The target was a lipoate--protein ligase from a Thermoprotei archaeon.

Target sequence: MVERMEIVKRIPGGKTLKVEVELEKGIIKKVVFSGDFFAYPPEVFEELEESLRYTRIEEIEEKIRKYHGKIALLGLSLEDIISTLKELLELS

Starting binder sequence: QRRRFRRVWRRLPRRLRRRLFRALRALQREDISRRERRRALRELERIKDEILNNPEIPPPDEQEDVIEMFGGIRAAALQ

The two are predicted to dock like this:
């Protein structure tokens, strides 16, 4: 059974991050990051989301960190994305 | 609203894509100086104008989204 979970978090500095995850047996089936932050280039940010499909929850930090320097983020950081996703997955 | 995936951001000419990325990376820096920030914000304004003055870049239904997005970028950079 696929579990669908979400968390909405106000990041320091006033921006909002929403994380939606589809999870099955400790494996991410899909993740979407949204909110009032800006990420550029959009195709690289989509690559980040796609890279997390079928990823074990223990491996998410390593995969996300590979995008350091490849995405310009305003309103939040890659660390905000990592910590928020980890928080959501701990609720499962 | 899922603004980060608007079609306009995918279609920018290569020159504008490079300028936008560099300006955003500069604004992302925690150690950016006040003068560097002002320069980056002026560059973003010039990029916005080039986008809005080229009818081939944003479809008519996305022009307001471009204006709102650059306003949001400016607000984020000034916090």
């Amino acid at each position: 059974m696929v579990e669908r979970m979400e968390i909405v978090k106000r990041i320091p500095g006033g921006k909002t991050l929403k994380v939606e995850v589809e999870l099955e047996k400790g494996i991410i089936k899909k993740v979407v990051f949204s909110g009032d932050f800006f990420a550029y280039p959009p195709e690289v940010f989509e690559e980040l989301e796609e890279s997390l499909r079928y990823t074990r929850i223990e491996e998410i930090e390593e995969k996300i960190r590979k995008y350091h320097g490849k995405i310009a983020l305003l309103g939040l950081s890659l660390e905000d994305i990592i910590s928020t996703l980890k928080e959501l997955l701990e609720l499962s | 609203q899922r603004r980060r995936f608007r079609r306009v951001w995918r279609r920018l000419p290569r020159r504008l894509r490079r300028r936008l990325f560099r300006a955003l990376r500069a604004l992302q820096r925690e150690d950016i100086s006040r003068r560097e920030r002002r320069r980056a914000l002026r560059e973003l304004e010039r990029i916005k104008d080039e986008i809005l003055n080229n009818p081939e870049i944003p479809p008519p239904d996305e022009q307001e989204d471009v204006i709102e997005m650059f306003g949001g970028i400016r607000a984020a950079a000034l916090q």

All structures here were model-generated, and the binding effects were predicted by scoring those interfaces, not measured.

The first step, R17Y/Q28L in the binder's second helix, was computed to be strongly unfavorable. In the starting design, R17 formed a salt bridge with target E43, while Q28 lay against target A72 and hydrogen-bonded to the backbone of target L73. Tyrosine has no positive charge, and leucine's side chain cannot hydrogen-bond. The variant could not be placed reliably on the target, so neither swap could be singled out.

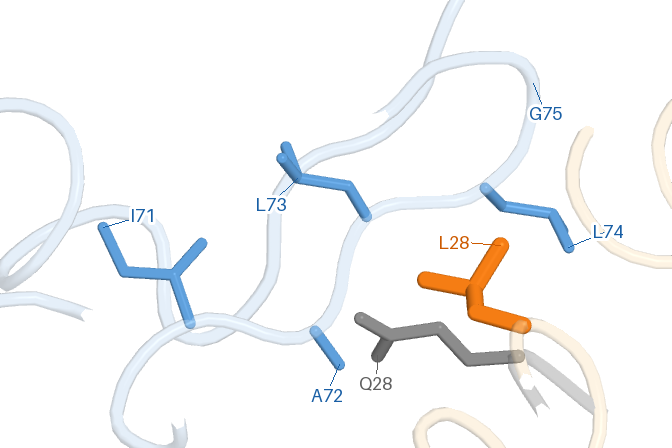
Q28L beside target A72, L73 and L74, with the old side chain in gray, the new one in orange and target residues in blue. In every panel, a dashed line is a polar contact in that particular model; the discussion ignores those that don't recur across predictions.

Q28W/M69Q was predicted to destabilize the complex severely. It put a large indole at the binder's contact with target A72 and L73, and a polar amide in the fourth helix, where M69 had rested on target F38. No dependable pose emerged. Crowding at one site and a poorer nonpolar match at the other were both plausible.

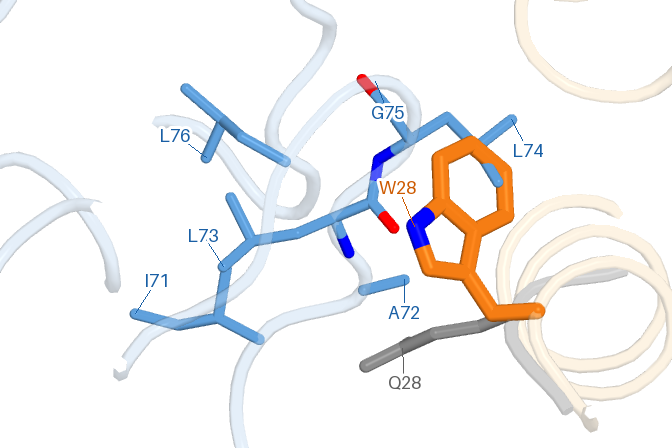
Q28W near target A72, L73 and L74, with the variant laid onto the earlier design's pose.

The calculation heavily disfavored F5L/F21R. Binder F5, in the first helix, had touched only target E46, but F21, in the second, had spread across target Y40, P41, K70, I71 and A72. A charged arginine was probably a poor substitute for a ring on that largely nonpolar patch, although the binding mode was too uncertain to show it.

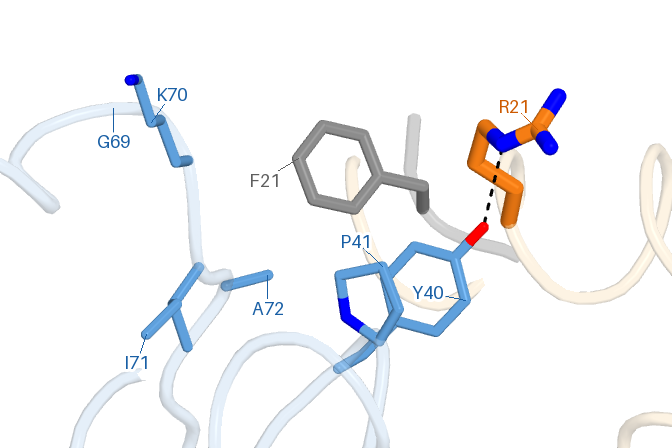
F21R with target Y40, P41, K70, I71 and A72.

F5M/L24F was inferior to the starting design by the score. M5 kept no consistent contact in place of the one F5 had made with target E46. In the second helix, L24 had nestled among target F38, Y40, A72 and L74. F24 retained all but F38, and neighboring binder F21 lost target A72, suggesting that the larger ring disturbed the local fit.

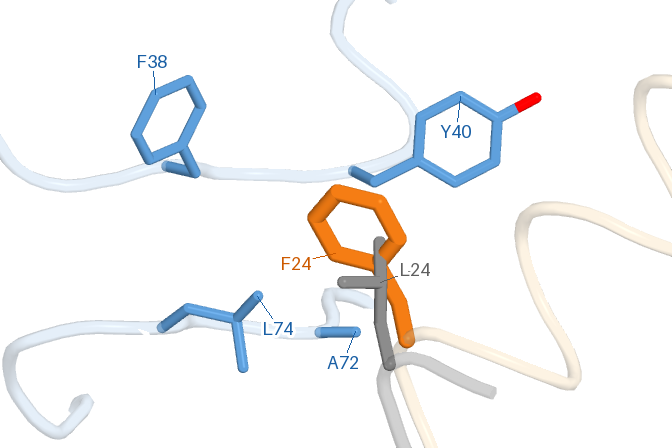
L24F among target F38, Y40, A72 and L74.

L20A/Q79K was predicted to weaken binding. Shortening L20 in the binder's second helix removed its contact with target Y40. At the C-terminus, Q79 had only grazed target G13, whereas K79 brought a positive charge close to target K15. Binder R6 gained contacts with target P42 and E46, but L24 lost target A72. Lost packing, charge repulsion or both could have been responsible.

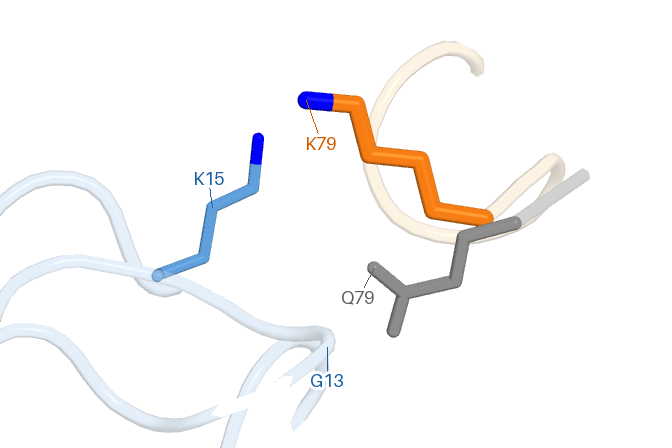
Q79K near target G13 and K15.

Next came R17E/M69F, which was far inferior by the score. Glutamate reversed the charge that had paired with target E43, and phenylalanine set a rigid ring where flexible methionine had met target F38. Repulsion and a poor steric fit were reasonable guesses, but there was no trustworthy pose to check them against.

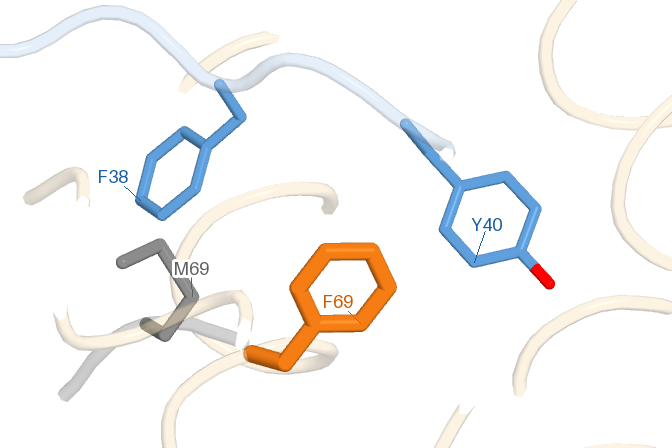
M69F beside target F38 and Y40.

F21R/I73A was computed to be highly unfavorable. Besides replacing the ring at binder position 21, it trimmed fourth-helix I73, which had leaned on target F38 and L74. The model again settled on no clear placement. Two such results with F21R cast suspicion on that swap, though it was never tried alone.

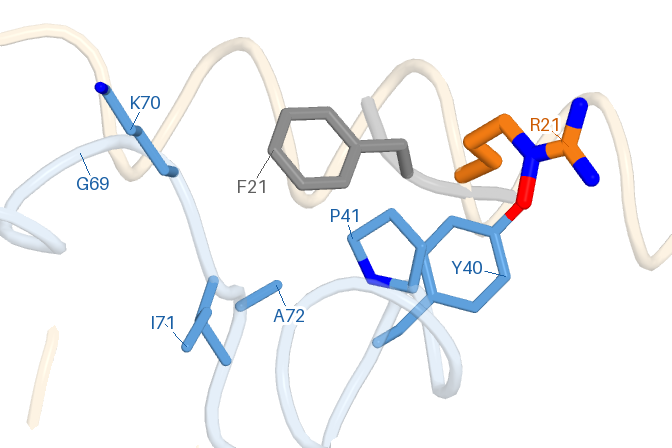
F21R against the target patch of Y40, P41 and G69 through A72.

R2F/W9F, in the first helix, was predicted to strengthen binding and became the running best. R2 had merely brushed target V32, whereas F2 sat against target F37, F38, A39, P42 and F45. F9 kept the tryptophan's contacts with target F38 and P42 and added Y40.

Other binder residues adjusted as well. R3 gained a hydrogen bond to the backbone of target F33 and a salt bridge with target E49, and the R17 backbone bonded to target Y40, while L24 lost target F38 and A72. Covering a nonpolar patch with F2 looked the likeliest source of the gain, but the swaps were not separated.

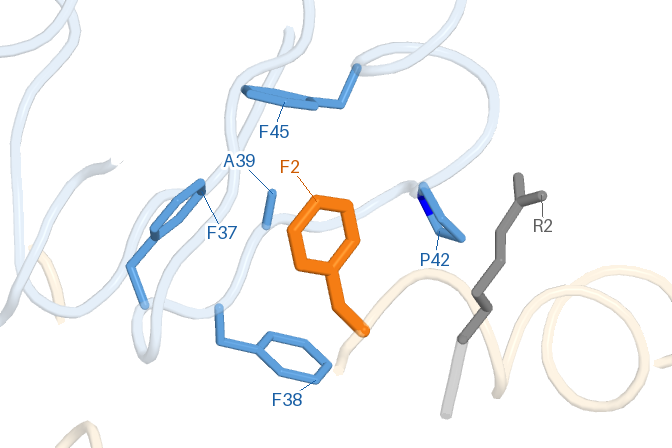
R2F with target F37, F38, A39, P42 and F45, the old binder laid onto the new pose.

On this new background, R6Q/F9L left the score essentially unchanged, and it was not kept. First-helix R6 had touched target E43 and formed a salt bridge with E46; Q6 touched P42 and hydrogen-bonded to E46 instead. L9 met the same target residues as F9, namely F38, Y40 and P42. Binder L24 regained target F38 and A72, and the R17 backbone bond disappeared. Position 9 apparently did not require a ring, provided it stayed nonpolar.

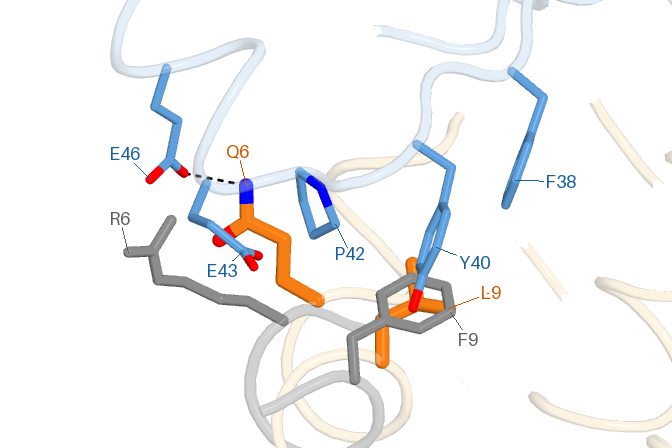
F9L and R6Q with target F38, Y40, P42, E43 and E46.

Q28L/Q79D was strongly disfavored by the calculation. L28 gave up the hydrogen bond to the backbone of target L73 and instead pressed against A72, L73 and L74. D79 barely reached target K15, which Q79 had contacted, so the opposite charges formed no salt bridge. Binder L24 traded target L74 for A72, and R25 lost target A72. The branched leucine may have displaced its neighbors on the helix.

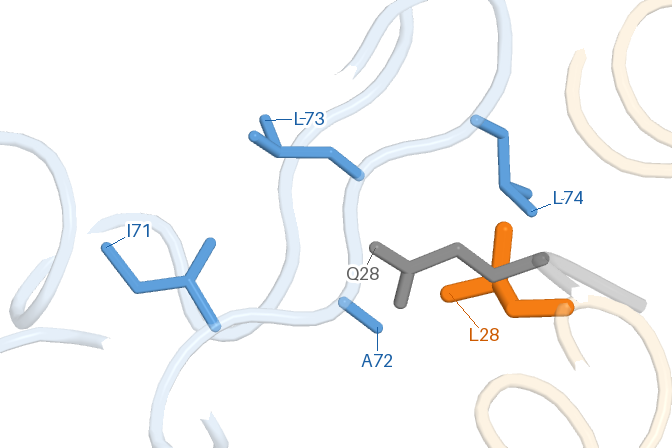
Q28L alongside target I71, A72, L73 and L74.

With L24I/Q28L, binding was predicted to weaken sharply. I24 added target F38 and A72 to the Y40 and L74 contacts of L24, and L28 again exchanged the backbone hydrogen bond for nonpolar contact. Binder R25 once more lost target A72, and Q79 lost target K15. The wider packing did not explain the drop, but Q28L had now appeared in three very poor variants.

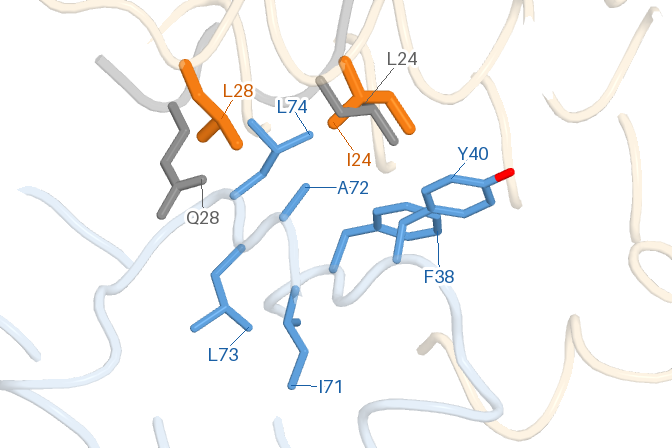
L24I and Q28L with target F38, Y40, A72, L73 and L74.

F9R/Q79R was computed to be unfavorable. Neither arginine held a stable contact, so the binder lost the packing of F9 on target F38, Y40 and P42, and that of Q79 on target K15. The R17 backbone bond also went, although L24 recovered target F38 and A72. Charge presumably suited neither the nonpolar site facing position 9 nor, being positive, the lysine near the tail.

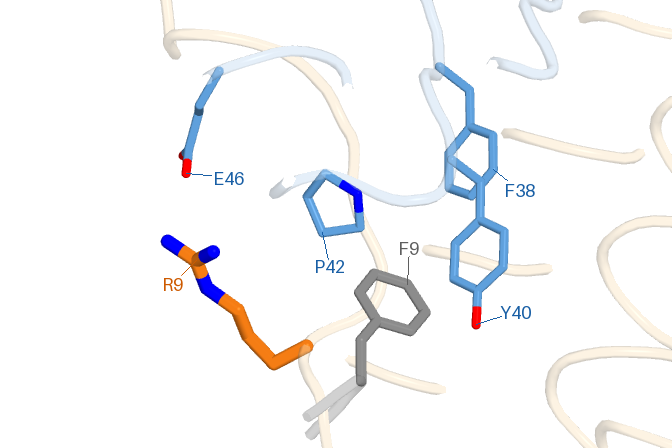
F9R near target F38, Y40, P42 and E46.

A large destabilization of the complex was predicted for R3V/Q28K. Binder R3 had bonded to the backbone of target F33, lain along F45 and paired with E49, and a short valine could supply neither polar interaction. K28 placed a long, charged chain by target L73. The pose was unreliable, leaving each swap's share unknown.

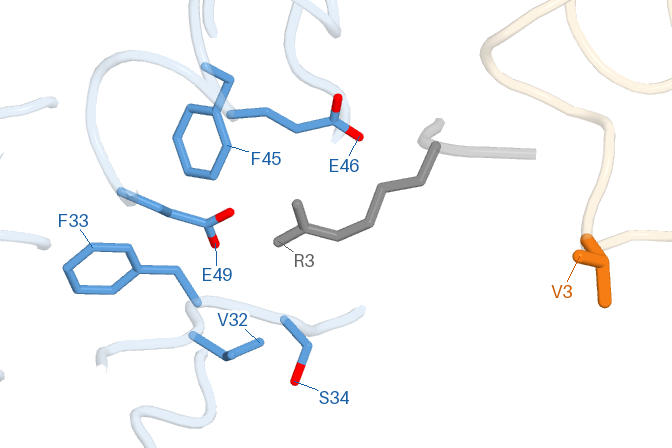
R3V near target F33, F45 and E49, with the variant laid onto the earlier design's pose.

Q28A/G72S was superior by the score and took over as the running best. A28 dropped the hydrogen bond to target L73 and only skimmed L73 and L74. In the fourth helix, G72 had made no lasting contact, but S72 reached target F38. Binder F5 and A76 also gained that ring, and the A75 backbone bonded to target K15, while L24 lost target L74 and Q79 lost target K15.

The Q28 hydrogen bond was therefore dispensable, at least alongside S72. A small residue at 28 may have let the binder settle around target F38 in a way that leucine, tryptophan and lysine did not, or the serine may have supplied the gain.

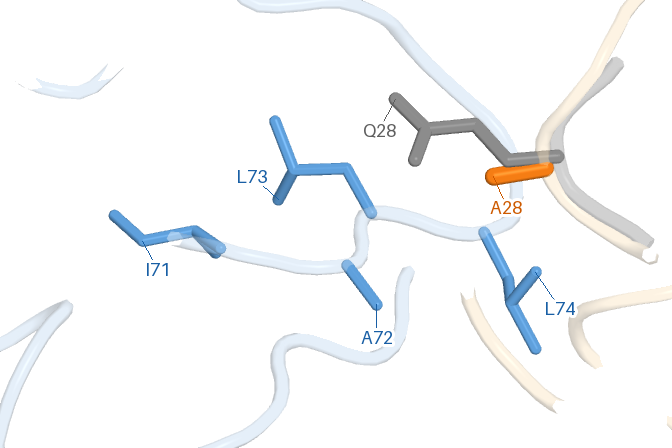
Q28A beside target I71, A72, L73 and L74.

The calculation disfavored F21M/L24A relative to that design. M21 preserved the ring's contacts with target Y40, P41, I71 and A72 but missed K70. A24 let go of target Y40 and scarcely reached A72 and L74, and binder R25 lost target G69 and A72. Together, the swaps seemed to leave too little bulk on this face of the second helix.

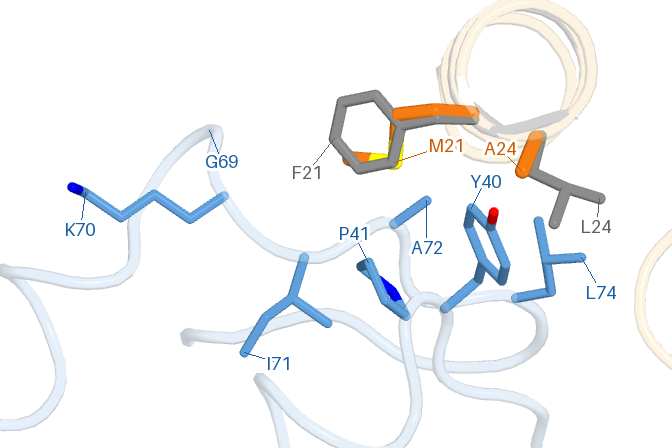
F21M and L24A with target Y40, P41, G69, K70, A72 and L74.

F9Y/R17T was predicted to destabilize the complex. Y9 kept target Y40 and P42 but left F38 for P41 and E43, perhaps because its hydroxyl preferred more polar surroundings. T17 only grazed target Y40, where the R17 backbone had made a hydrogen bond, and binder R25 lost target G69. Either swap could have carried the penalty.

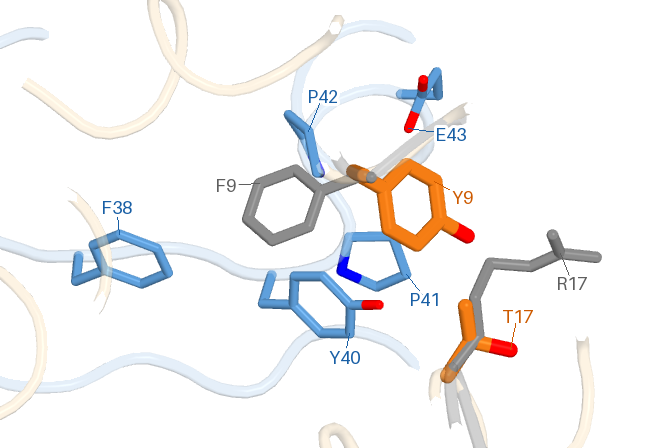
F9Y and R17T with target F38, Y40, P41, P42 and E43.

F21W/Q79T was computed to be favorable and became the running best. W21 touched the same target residues as F21: Y40, P41, K70, I71 and A72. T79, like the glutamine before it, hardly engaged the target, brushing G13 and K15, and the R17 backbone bond to target Y40 was lost. The contacts alone did not account for the gain, though the larger indole may have covered the patch more fully.

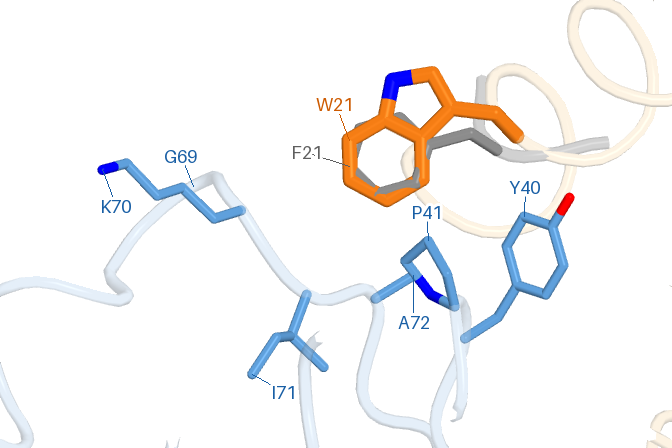
F21W against target Y40, P41, K70, I71 and A72.

L24F/A28G proved inferior by the score. F24 added target F38 and A72 to the Y40 contact of L24, while G28 lost the contact that A28 now made with target A72. Binder R6 gained target E43, but R3 lost a salt bridge with target E46, R25 lost target G69, and M69 lost target F38. As in the earlier L24F variant, the ring may have unsettled its neighbors, and glycine also tends to weaken a helix.

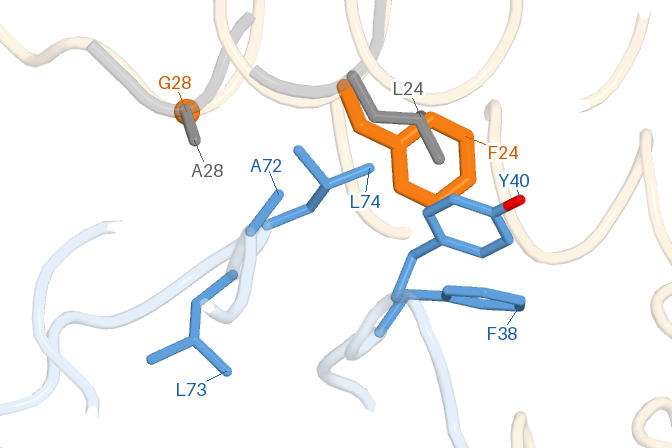
L24F and A28G with target F38, Y40, A72, L73 and L74.

The best design overall carried R2F/W9F/F21W/Q28A/G72S/Q79T. It was far superior to the starting design by the score, and its interface was modelled with confidence.

Final binder sequence: QFRRFRRVFRRLPRRLRRRLWRALRALAREDISRRERRRALRELERIKDEILNNPEIPPPDEQEDVIEMFGSIRAAALT

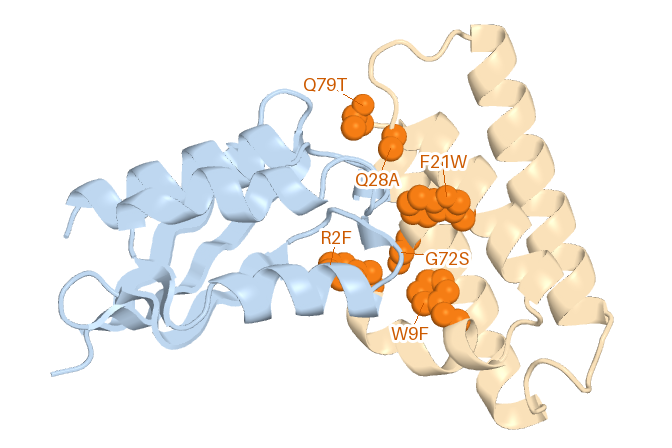
The whole final complex, with the target in pale blue, the binder in pale orange and the side chains that differ from the start as orange spheres.

For this target, the predictions favored nonpolar coverage centered on its F38 and Y40. That meant phenylalanine at binder position 2 for the patch spanning target F37 to F45, phenylalanine or leucine at 9, and a large aromatic at 21, with tryptophan in the best design. Leucines at 20 and 24 covered target Y40, alanine suited 28, and binder M69, S72, I73 and A76 gathered around target F38 along with F5. Around this core, binder R3 and R6 paired with the target's acidic E46, R3 also with E49, and R3 and R25 bonded to the target backbone at F33 and G69.

Since every step paired two swaps, the warnings were inferences. The predictions argued against arginine at 9 or 21, tyrosine at 9, bulky replacements or glycine at 28, and positive charge at 79 near target K15. They also disfavored every variant that replaced R3, R17, L20, L24, M69 or I73, even where the new side chain touched more of the target.